Client: How does an antibody grip a surface where exposed hydrophobic side chains lie among acidic ones? It has to cover the oily parts without stranding charges away from water. That is the problem at this site on a DUF2442 domain-containing protein from Hyphomicrobiales.

The target sequence, which may be just one domain, is: MTTLDIDEGQLQVRSVDVTDDSIIFDMMDGRRIVAPLWWYPRLAKASPEQRAKGEILPFGDAVGWEDIDEYISAKALIIGGAAPGAILPAQAAE

The starting antibody Fv is: VH: QVQLQESGPGLVKPSQTLSLTCSFSGFSLTRPFVAVGWIRQPSGKGLEWLAHILSIDDIYYNPSLKSRLTISKDTSKNQVSLKITSVTAADTAVYFCAHMYLRHASFDYWGQGTLVTVSS VL: DIQMTQSTSSLSASVGDRVTITCRASQSISGYLNWYQQKPGKAVKLLIYYASKLQSGVPSRFSGSGSGTDYTLTISSLQQEDFATYFCQQVVTPNMTFGQGTKLEIK

Co-folded model of the target and the binder:
Amino acid sequence: MTTLDIDEGQLQVRSVDVTDDSIIFDMMDGRRIVAPLWWYPRLAKASPEQRAKGEILPFGDAVGWEDIDEYISAKALIIGGAAPGAILPAQAAE
Amino acid sequence: QVQLQESGPGLVKPSQTLSLTCSFSGFSLTRPFVAVGWIRQPSGKGLEWLAHILSIDDIYYNPSLKSRLTISKDTSKNQVSLKITSVTAADTAVYFCAHMYLRHASFDYWGQGTLVTVSS
Amino acid sequence: DIQMTQSTSSLSASVGDRVTITCRASQSISGYLNWYQQKPGKAVKLLIYYASKLQSGVPSRFSGSGSGTDYTLTISSLQQEDFATYFCQQVVTPNMTFGQGTKLEIK
Repeated sequence: MTTLDIDEGQLQVRSVDVTDDSIIFDMMDGRRIVAPLWWYPRLAKASPEQRAKGEILPFGDAVGWEDIDEYISAKALIIGGAAPGAILPAQAAE
Repeated sequence: QVQLQESGPGLVKPSQTLSLTCSFSGFSLTRPFVAVGWIRQPSGKGLEWLAHILSIDDIYYNPSLKSRLTISKDTSKNQVSLKITSVTAADTAVYFCAHMYLRHASFDYWGQGTLVTVSS
Repeated sequence: DIQMTQSTSSLSASVGDRVTITCRASQSISGYLNWYQQKPGKAVKLLIYYASKLQSGVPSRFSGSGSGTDYTLTISSLQQEDFATYFCQQVVTPNMTFGQGTKLEIK
């Protein structure tokens, strides 16, 4: 069985944006990675001001939100998967 | 007072698996922005980064050694482990574990190191 | 991979001297560089991060500078406890690499 290898040296973030429903990484190589905001409960519960304070960290492959203790790597967005405690919006509407 | 302590077998025979444990105190690998890494130094030589593991379960390996390395953590025991398979004499070194602060991308606290010798 | 070169492997100096240790990257690293101090029998110590930022608890006689591919660590007035081996490290990506080290010895 073969696992997918990701070249961590290629995963450089140029900018981050958090919308009402998405987290968006624009990558230095031109790719755009979009993930559902509900995957990340701390960001989903945060105020717009807190969401806007994401900072690209020194390795360049991740973004940190200091005020809410959140760290999201480009690798984690590509591999995918909701964080512990995430609630799928359709289930929450029920 | 962050402290890290390496433990290992001292002597390993060629082709066997080298297992190392880093036990630490003064921090938890459950907080964001924290990683624990392994660095080695052959006698009289420079430092070589091997791997690090983040609180968010991200794992990074030195690409030249990736096929032989496995890093894991047990956050409840404050431990990080490293395995190196199929060792040769080239794997003889002092092995360090270190706390990494991801906001600075730096190893700001190191253990004292443990010598591992690969010999028949 | 980014190679880090410390062209001087050993350097002799006296207490009170101004000492400069150099480090060159194989490509621009944009200031993503750390300096470490290693003494026999002691834990490795972080001195400088981001090329020029002094780590907490490190004496102010240590300073770092540089840009692009060329970086320096300076000890403004060498003390007895500063005789050690010094390593630079690039941290541009998680695939980090160290220089070979420069041993600072008593003249």

Consultant: The hydrophobic part includes target P58 and F59 in a loop and Y71 on a strand, and the acids include E66, D69 and E70. Numbering runs sequentially along each chain and follows no antibody scheme. All structures and mutation effects here come from computational predictions of the interface, not from measurement. Each mutant is compared with the template, meaning the best design so far.

Client: What does heavy-chain I56K do in CDR-H2?

Consultant: Predicted binding is essentially unchanged, so the template keeps isoleucine. I56 rests against target Y71, whereas lysine forms a salt bridge with target E70 and a hydrogen bond to the Y71 backbone. The polar contacts appear to be an even trade for the hydrophobic one.

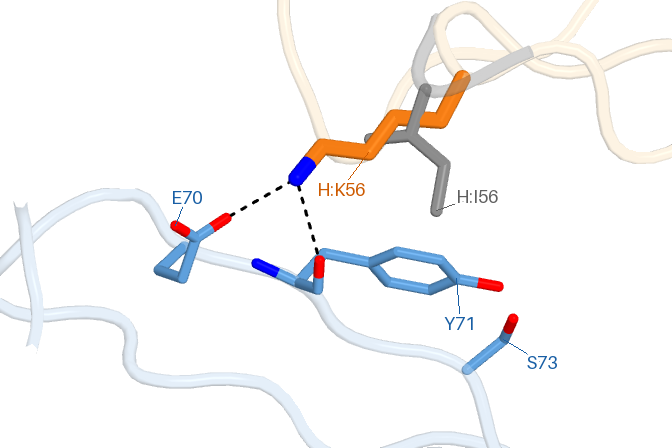
Heavy-chain I56K is shown with the old side chain in gray, the new one in orange, and target E70, Y71 and S73 in blue. Dashes in these pictures mark polar contacts in a single prediction; the text follows the consensus of the predictions, so the two can differ.

Client: And heavy-chain F33L, in CDR-H1?

Consultant: The modelled interface improves, and this mutant becomes the template. Phenylalanine lies against target L57, G64 and Y71. Leucine keeps Y71, meets E66, D69 and E70, and makes a backbone hydrogen bond to D69. Heavy-chain P32 also gains contact with target R42 and E70, and heavy-chain Y101 gains a hydrogen bond to target E66, though light-chain Y50 leaves target P58. A smaller hydrophobe may let the loop settle closer to the strand.

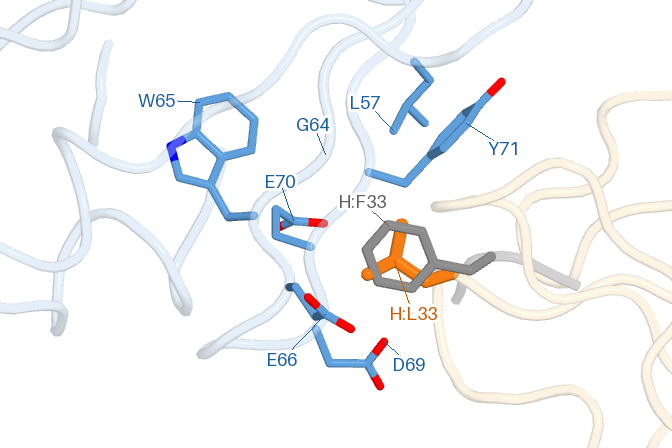
Heavy-chain F33L is shown among target L57, G64, E66, D69, E70 and Y71.

Client: What about its neighbor, with heavy-chain P32W?

Consultant: That is predicted to be severely damaging, and proline stays. Tryptophan retains proline's contacts with target R42, D69 and E70, adding Y71 and a backbone hydrogen bond to D69. Those contacts don't explain the loss, but so large a ring may be hard to accommodate.

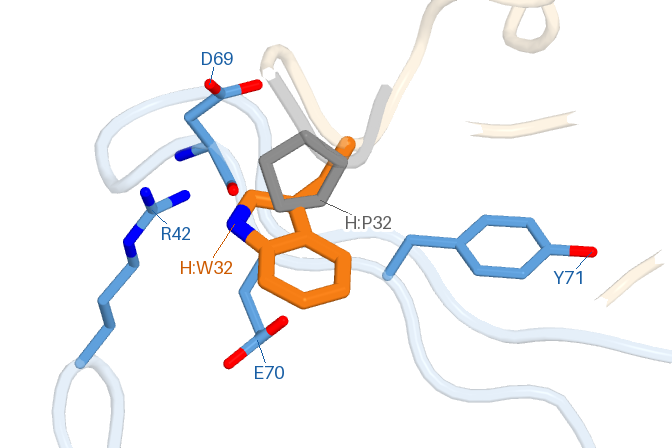
Heavy-chain P32W appears beside target R42, D69, E70 and Y71.

Client: How does heavy-chain L33D fare?

Consultant: The modelled interface deteriorates, so leucine is retained. Aspartate still touches target Y71, but gives up leucine's other contacts and puts a negative charge near target D69. The binder shifts, and heavy-chain P32 loses its hold on target R42, D69 and E70. Repulsion probably contributes, and a new salt bridge from heavy-chain D58 to target K75 does not make up the difference.

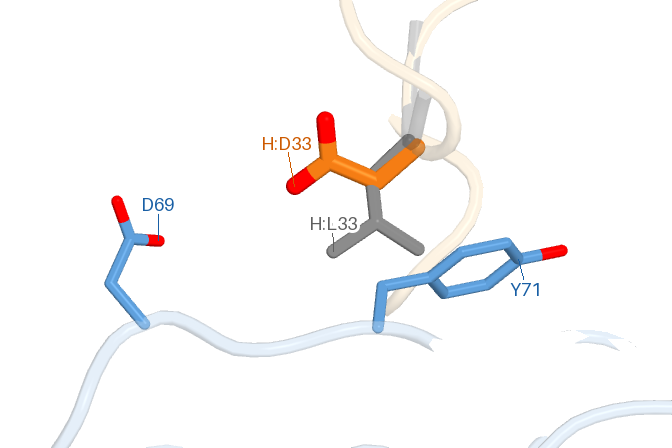
Heavy-chain L33D is shown near target D69 and Y71, with the old binder laid onto the new pose.

Client: What happens with heavy-chain H52M, in CDR-H2?

Consultant: It is expected to hurt, and the template keeps histidine. Both side chains sit against target F59, so the contacts offer no clear cause. Perhaps a flat, rigid ring fits there better than a flexible chain.

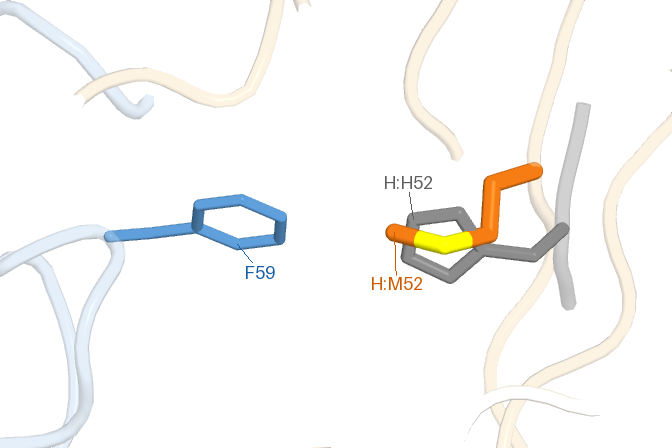
Heavy-chain H52M is drawn next to target F59.

Client: And light-chain V92F, in CDR-L3?

Consultant: The mutation is predicted to be tolerated, with no gain to carry forward. Valine only grazes target P58 and F59, and phenylalanine only grazes F59. This position seems too peripheral for the extra surface to matter.

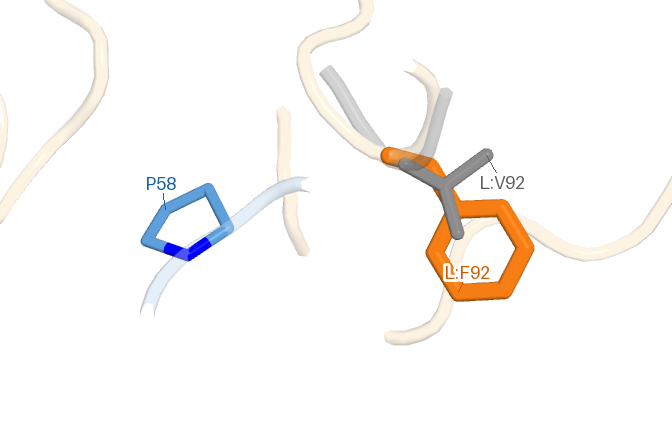
Light-chain V92F is shown with target P58.

Client: What does heavy-chain P32A give?

Consultant: Predicted binding is improved, and A32 joins L33 in the template. Alanine loses proline's contact with target R42, stays against D69 and E70, and makes a backbone hydrogen bond to D69. Elsewhere, heavy-chain R103 loses its close packing against target E66. Replacing proline frees the backbone and restores its amide hydrogen. Since tryptophan also bonds to D69, the benefit seems to require a small side chain as well.

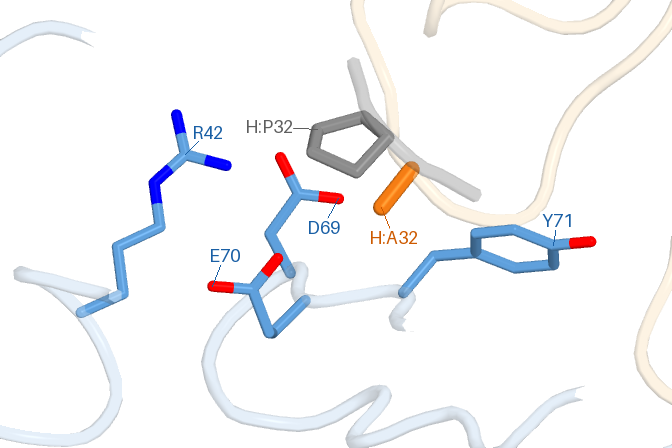
Heavy-chain P32A appears with target R42, D69, E70 and Y71.

Client: How about heavy-chain I56V?

Consultant: It is computed to be neutral, so isoleucine remains. Valine leans on target Y71 just as isoleucine does, which suggests that the extra carbon contributes little.

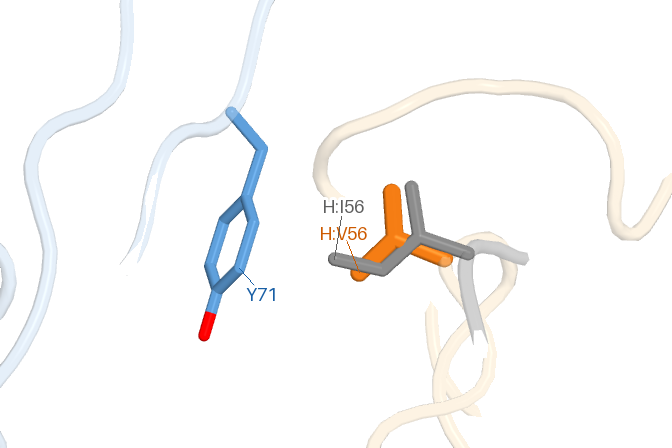
Heavy-chain I56V is drawn beside target Y71.

Client: What is the effect of heavy-chain L33N?

Consultant: Predicted binding is sharply reduced, and the mutant is set aside. In the current template, leucine nestles against target E66 and Y71. Asparagine replaces that packing with a hydrogen bond to E66, while heavy-chain R103 loses its salt bridge to the same residue. Asparagine is close to leucine in shape, so the loss of hydrophobic character is the likely cost.

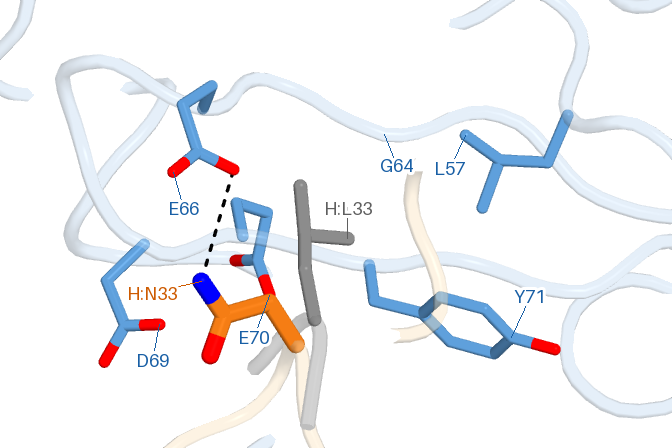
Heavy-chain L33N is shown amid target L57, G64, E66, D69, E70 and Y71.

Client: And heavy-chain H104M, in CDR-H3?

Consultant: This one is computed to be unfavorable and is not kept. Histidine and methionine both merely brush target P58. Heavy-chain R103 gains contact with target E66, and light-chain V91 with target F59, so the contacts leave the decline unexplained.

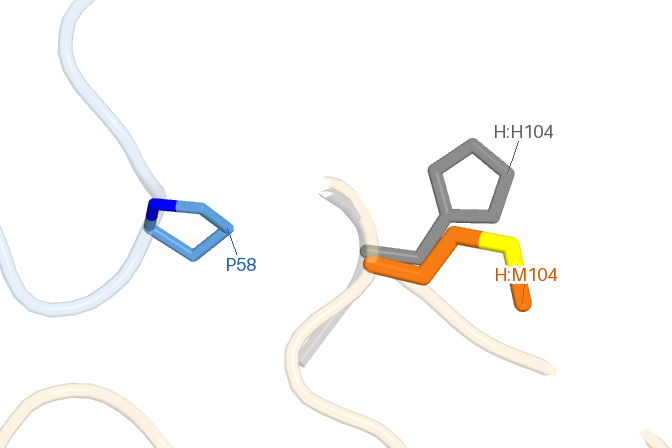
Heavy-chain H104M appears near target P58.

Client: What about heavy-chain H104L?

Consultant: The modelled interface deteriorates, leaving the template as it is. Leucine, like histidine, hardly reaches target P58, and heavy-chain M100 loses contact with target F59. Position 104 may act indirectly, through the shape of CDR-H3.

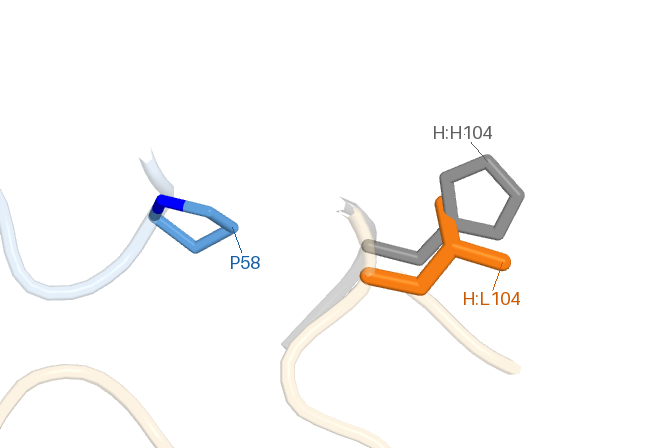
Heavy-chain L104, from the H104L mutation, is drawn with target P58.

Client: In the same loop, how does heavy-chain Y101S do?

Consultant: It is predicted to be damaging, so tyrosine stays. Y101 both lies against target E66 and hydrogen-bonds to it, whereas serine makes no consistent contact with the target. Serine has a hydroxyl too, but presumably lacks the reach. Heavy-chain R103 gains contact with E66 without offsetting the loss.

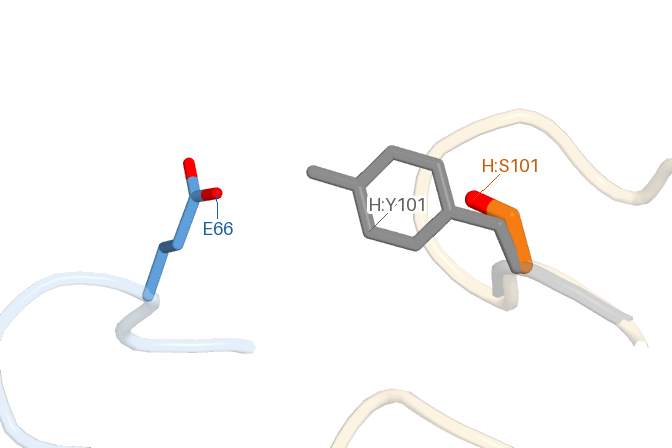
Heavy-chain Y101S is shown alongside target E66.

Client: What does heavy-chain L33K do?

Consultant: It is expected to hurt badly, and the template keeps leucine. Lysine forms a salt bridge with target E66, touches D69 and makes a backbone hydrogen bond to it. However, leucine's contact with target Y71 disappears, as does the salt bridge from heavy-chain R103 to E66. Even a complementary charge seems a poor substitute for hydrophobic packing here.

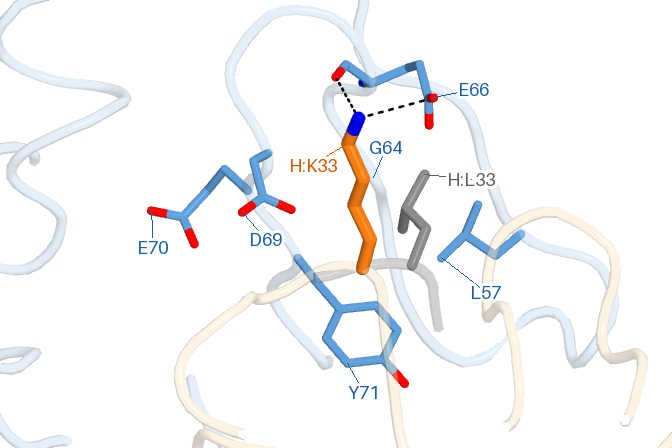
Heavy-chain L33K appears among target L57, G64, E66, D69, E70 and Y71.

Client: And heavy-chain H104Y?

Consultant: That is predicted to be advantageous, and Y104 enters the template with A32 and L33. Tyrosine has only the glancing contact with target P58 that histidine has. Heavy-chain Y60 gains contact with target F59, while heavy-chain R103 loses its salt bridge to target E66. Direct contacts don't account for the gain. Given the methionine and leucine results, an aromatic ring may support the loop's shape, with tyrosine doing so better than histidine.

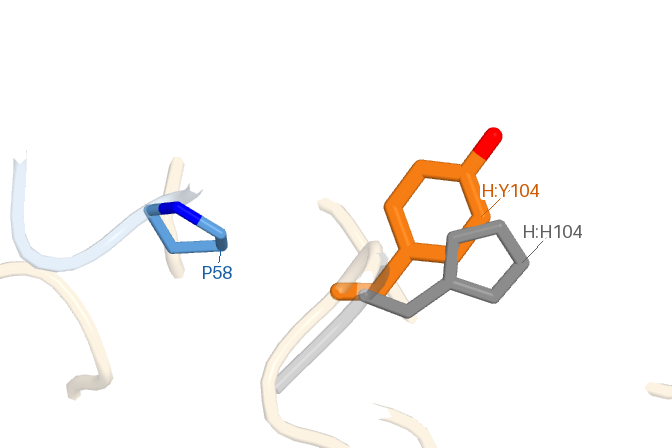
Heavy-chain H104Y is shown near target P58.

Client: What happens with heavy-chain I56M?

Consultant: Predicted binding is about the same, so the template stands. Methionine takes over isoleucine's contact with target Y71, and a hydrogen bond to Y71 passes from heavy-chain Y60 to heavy-chain D58. Position 56 appears to accept quite different side chains.

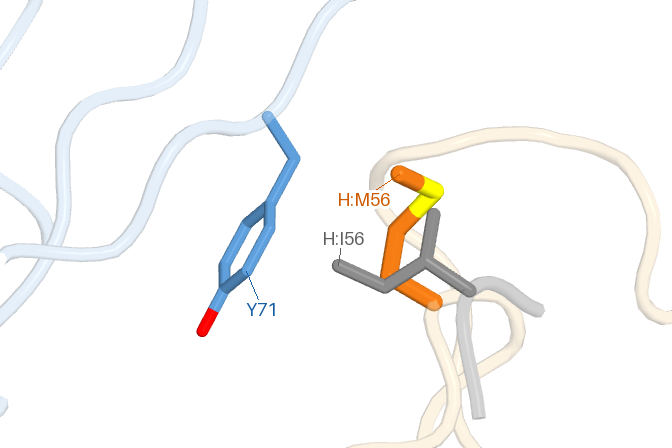
Heavy-chain I56M appears next to target Y71.

Client: How about light-chain V92L?

Consultant: The modelled interface holds steady, and valine is kept. Both side chains only skim target P58 and F59, which fits a position at the edge of the site.

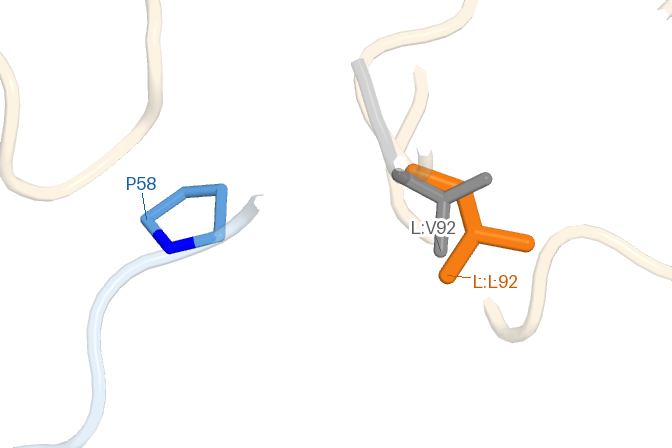
Light-chain V92L is drawn with target P58.

Client: Which design comes out best overall?

Consultant: The one carrying heavy-chain P32A/F33L/H104Y, with the light chain unchanged. Its predicted binding is greatly improved over the start, and its interface is modelled with confidence, though whether it really binds is unknown.

Its sequence is: VH: QVQLQESGPGLVKPSQTLSLTCSFSGFSLTRALVAVGWIRQPSGKGLEWLAHILSIDDIYYNPSLKSRLTISKDTSKNQVSLKITSVTAADTAVYFCAHMYLRYASFDYWGQGTLVTVSS VL: DIQMTQSTSSLSASVGDRVTITCRASQSISGYLNWYQQKPGKAVKLLIYYASKLQSGVPSRFSGSGSGTDYTLTISSLQQEDFATYFCQQVVTPNMTFGQGTKLEIK

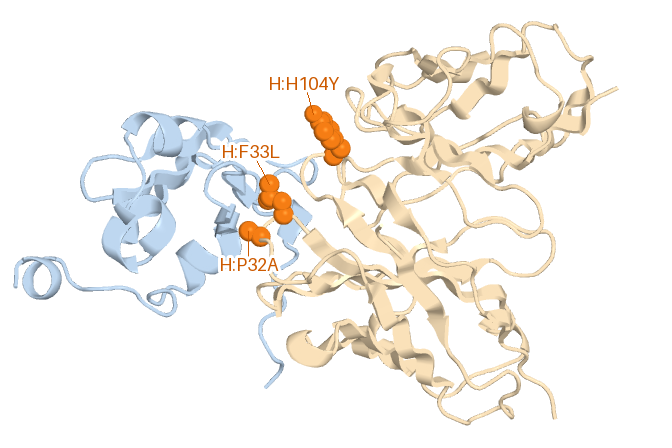
The whole final complex is shown with the target in pale blue, the binder in pale orange, and the heavy-chain P32A/F33L/H104Y side chains as orange spheres.

Client: So what does this target want from a binder?

Consultant: The predictions favor hydrophobic and aromatic cover for its exposed rings. Target F59 is surrounded by heavy-chain H52, Y60, M100 and A105 and light-chain P94 and M96. Target Y71 is covered by heavy-chain L33, L54, I56 and L102, and target P58 by heavy-chain A105 and light-chain Y32. Polar partners meet the acids: heavy-chain R31, K66 and R103 form salt bridges with target D69, D5 and E55 respectively, while heavy-chain Y60 and Y101 hydrogen-bond to target D61 and E66. Many of these positions are not varied, so their roles rest on the modelled structure alone.

Among the heavy-chain positions that are varied, the predictions favor a small residue with a free backbone amide at 32, a medium-sized hydrophobe at 33, histidine over methionine at 52, and tyrosine at both 101 and 104. Heavy-chain 56 and light-chain 92 tolerate every replacement tried. In the heavy chain, they argue against bulk at 32, a short side chain at 101 and aliphatic residues at 104. They also disfavor polar or charged residues at 33, even though acids surround that position.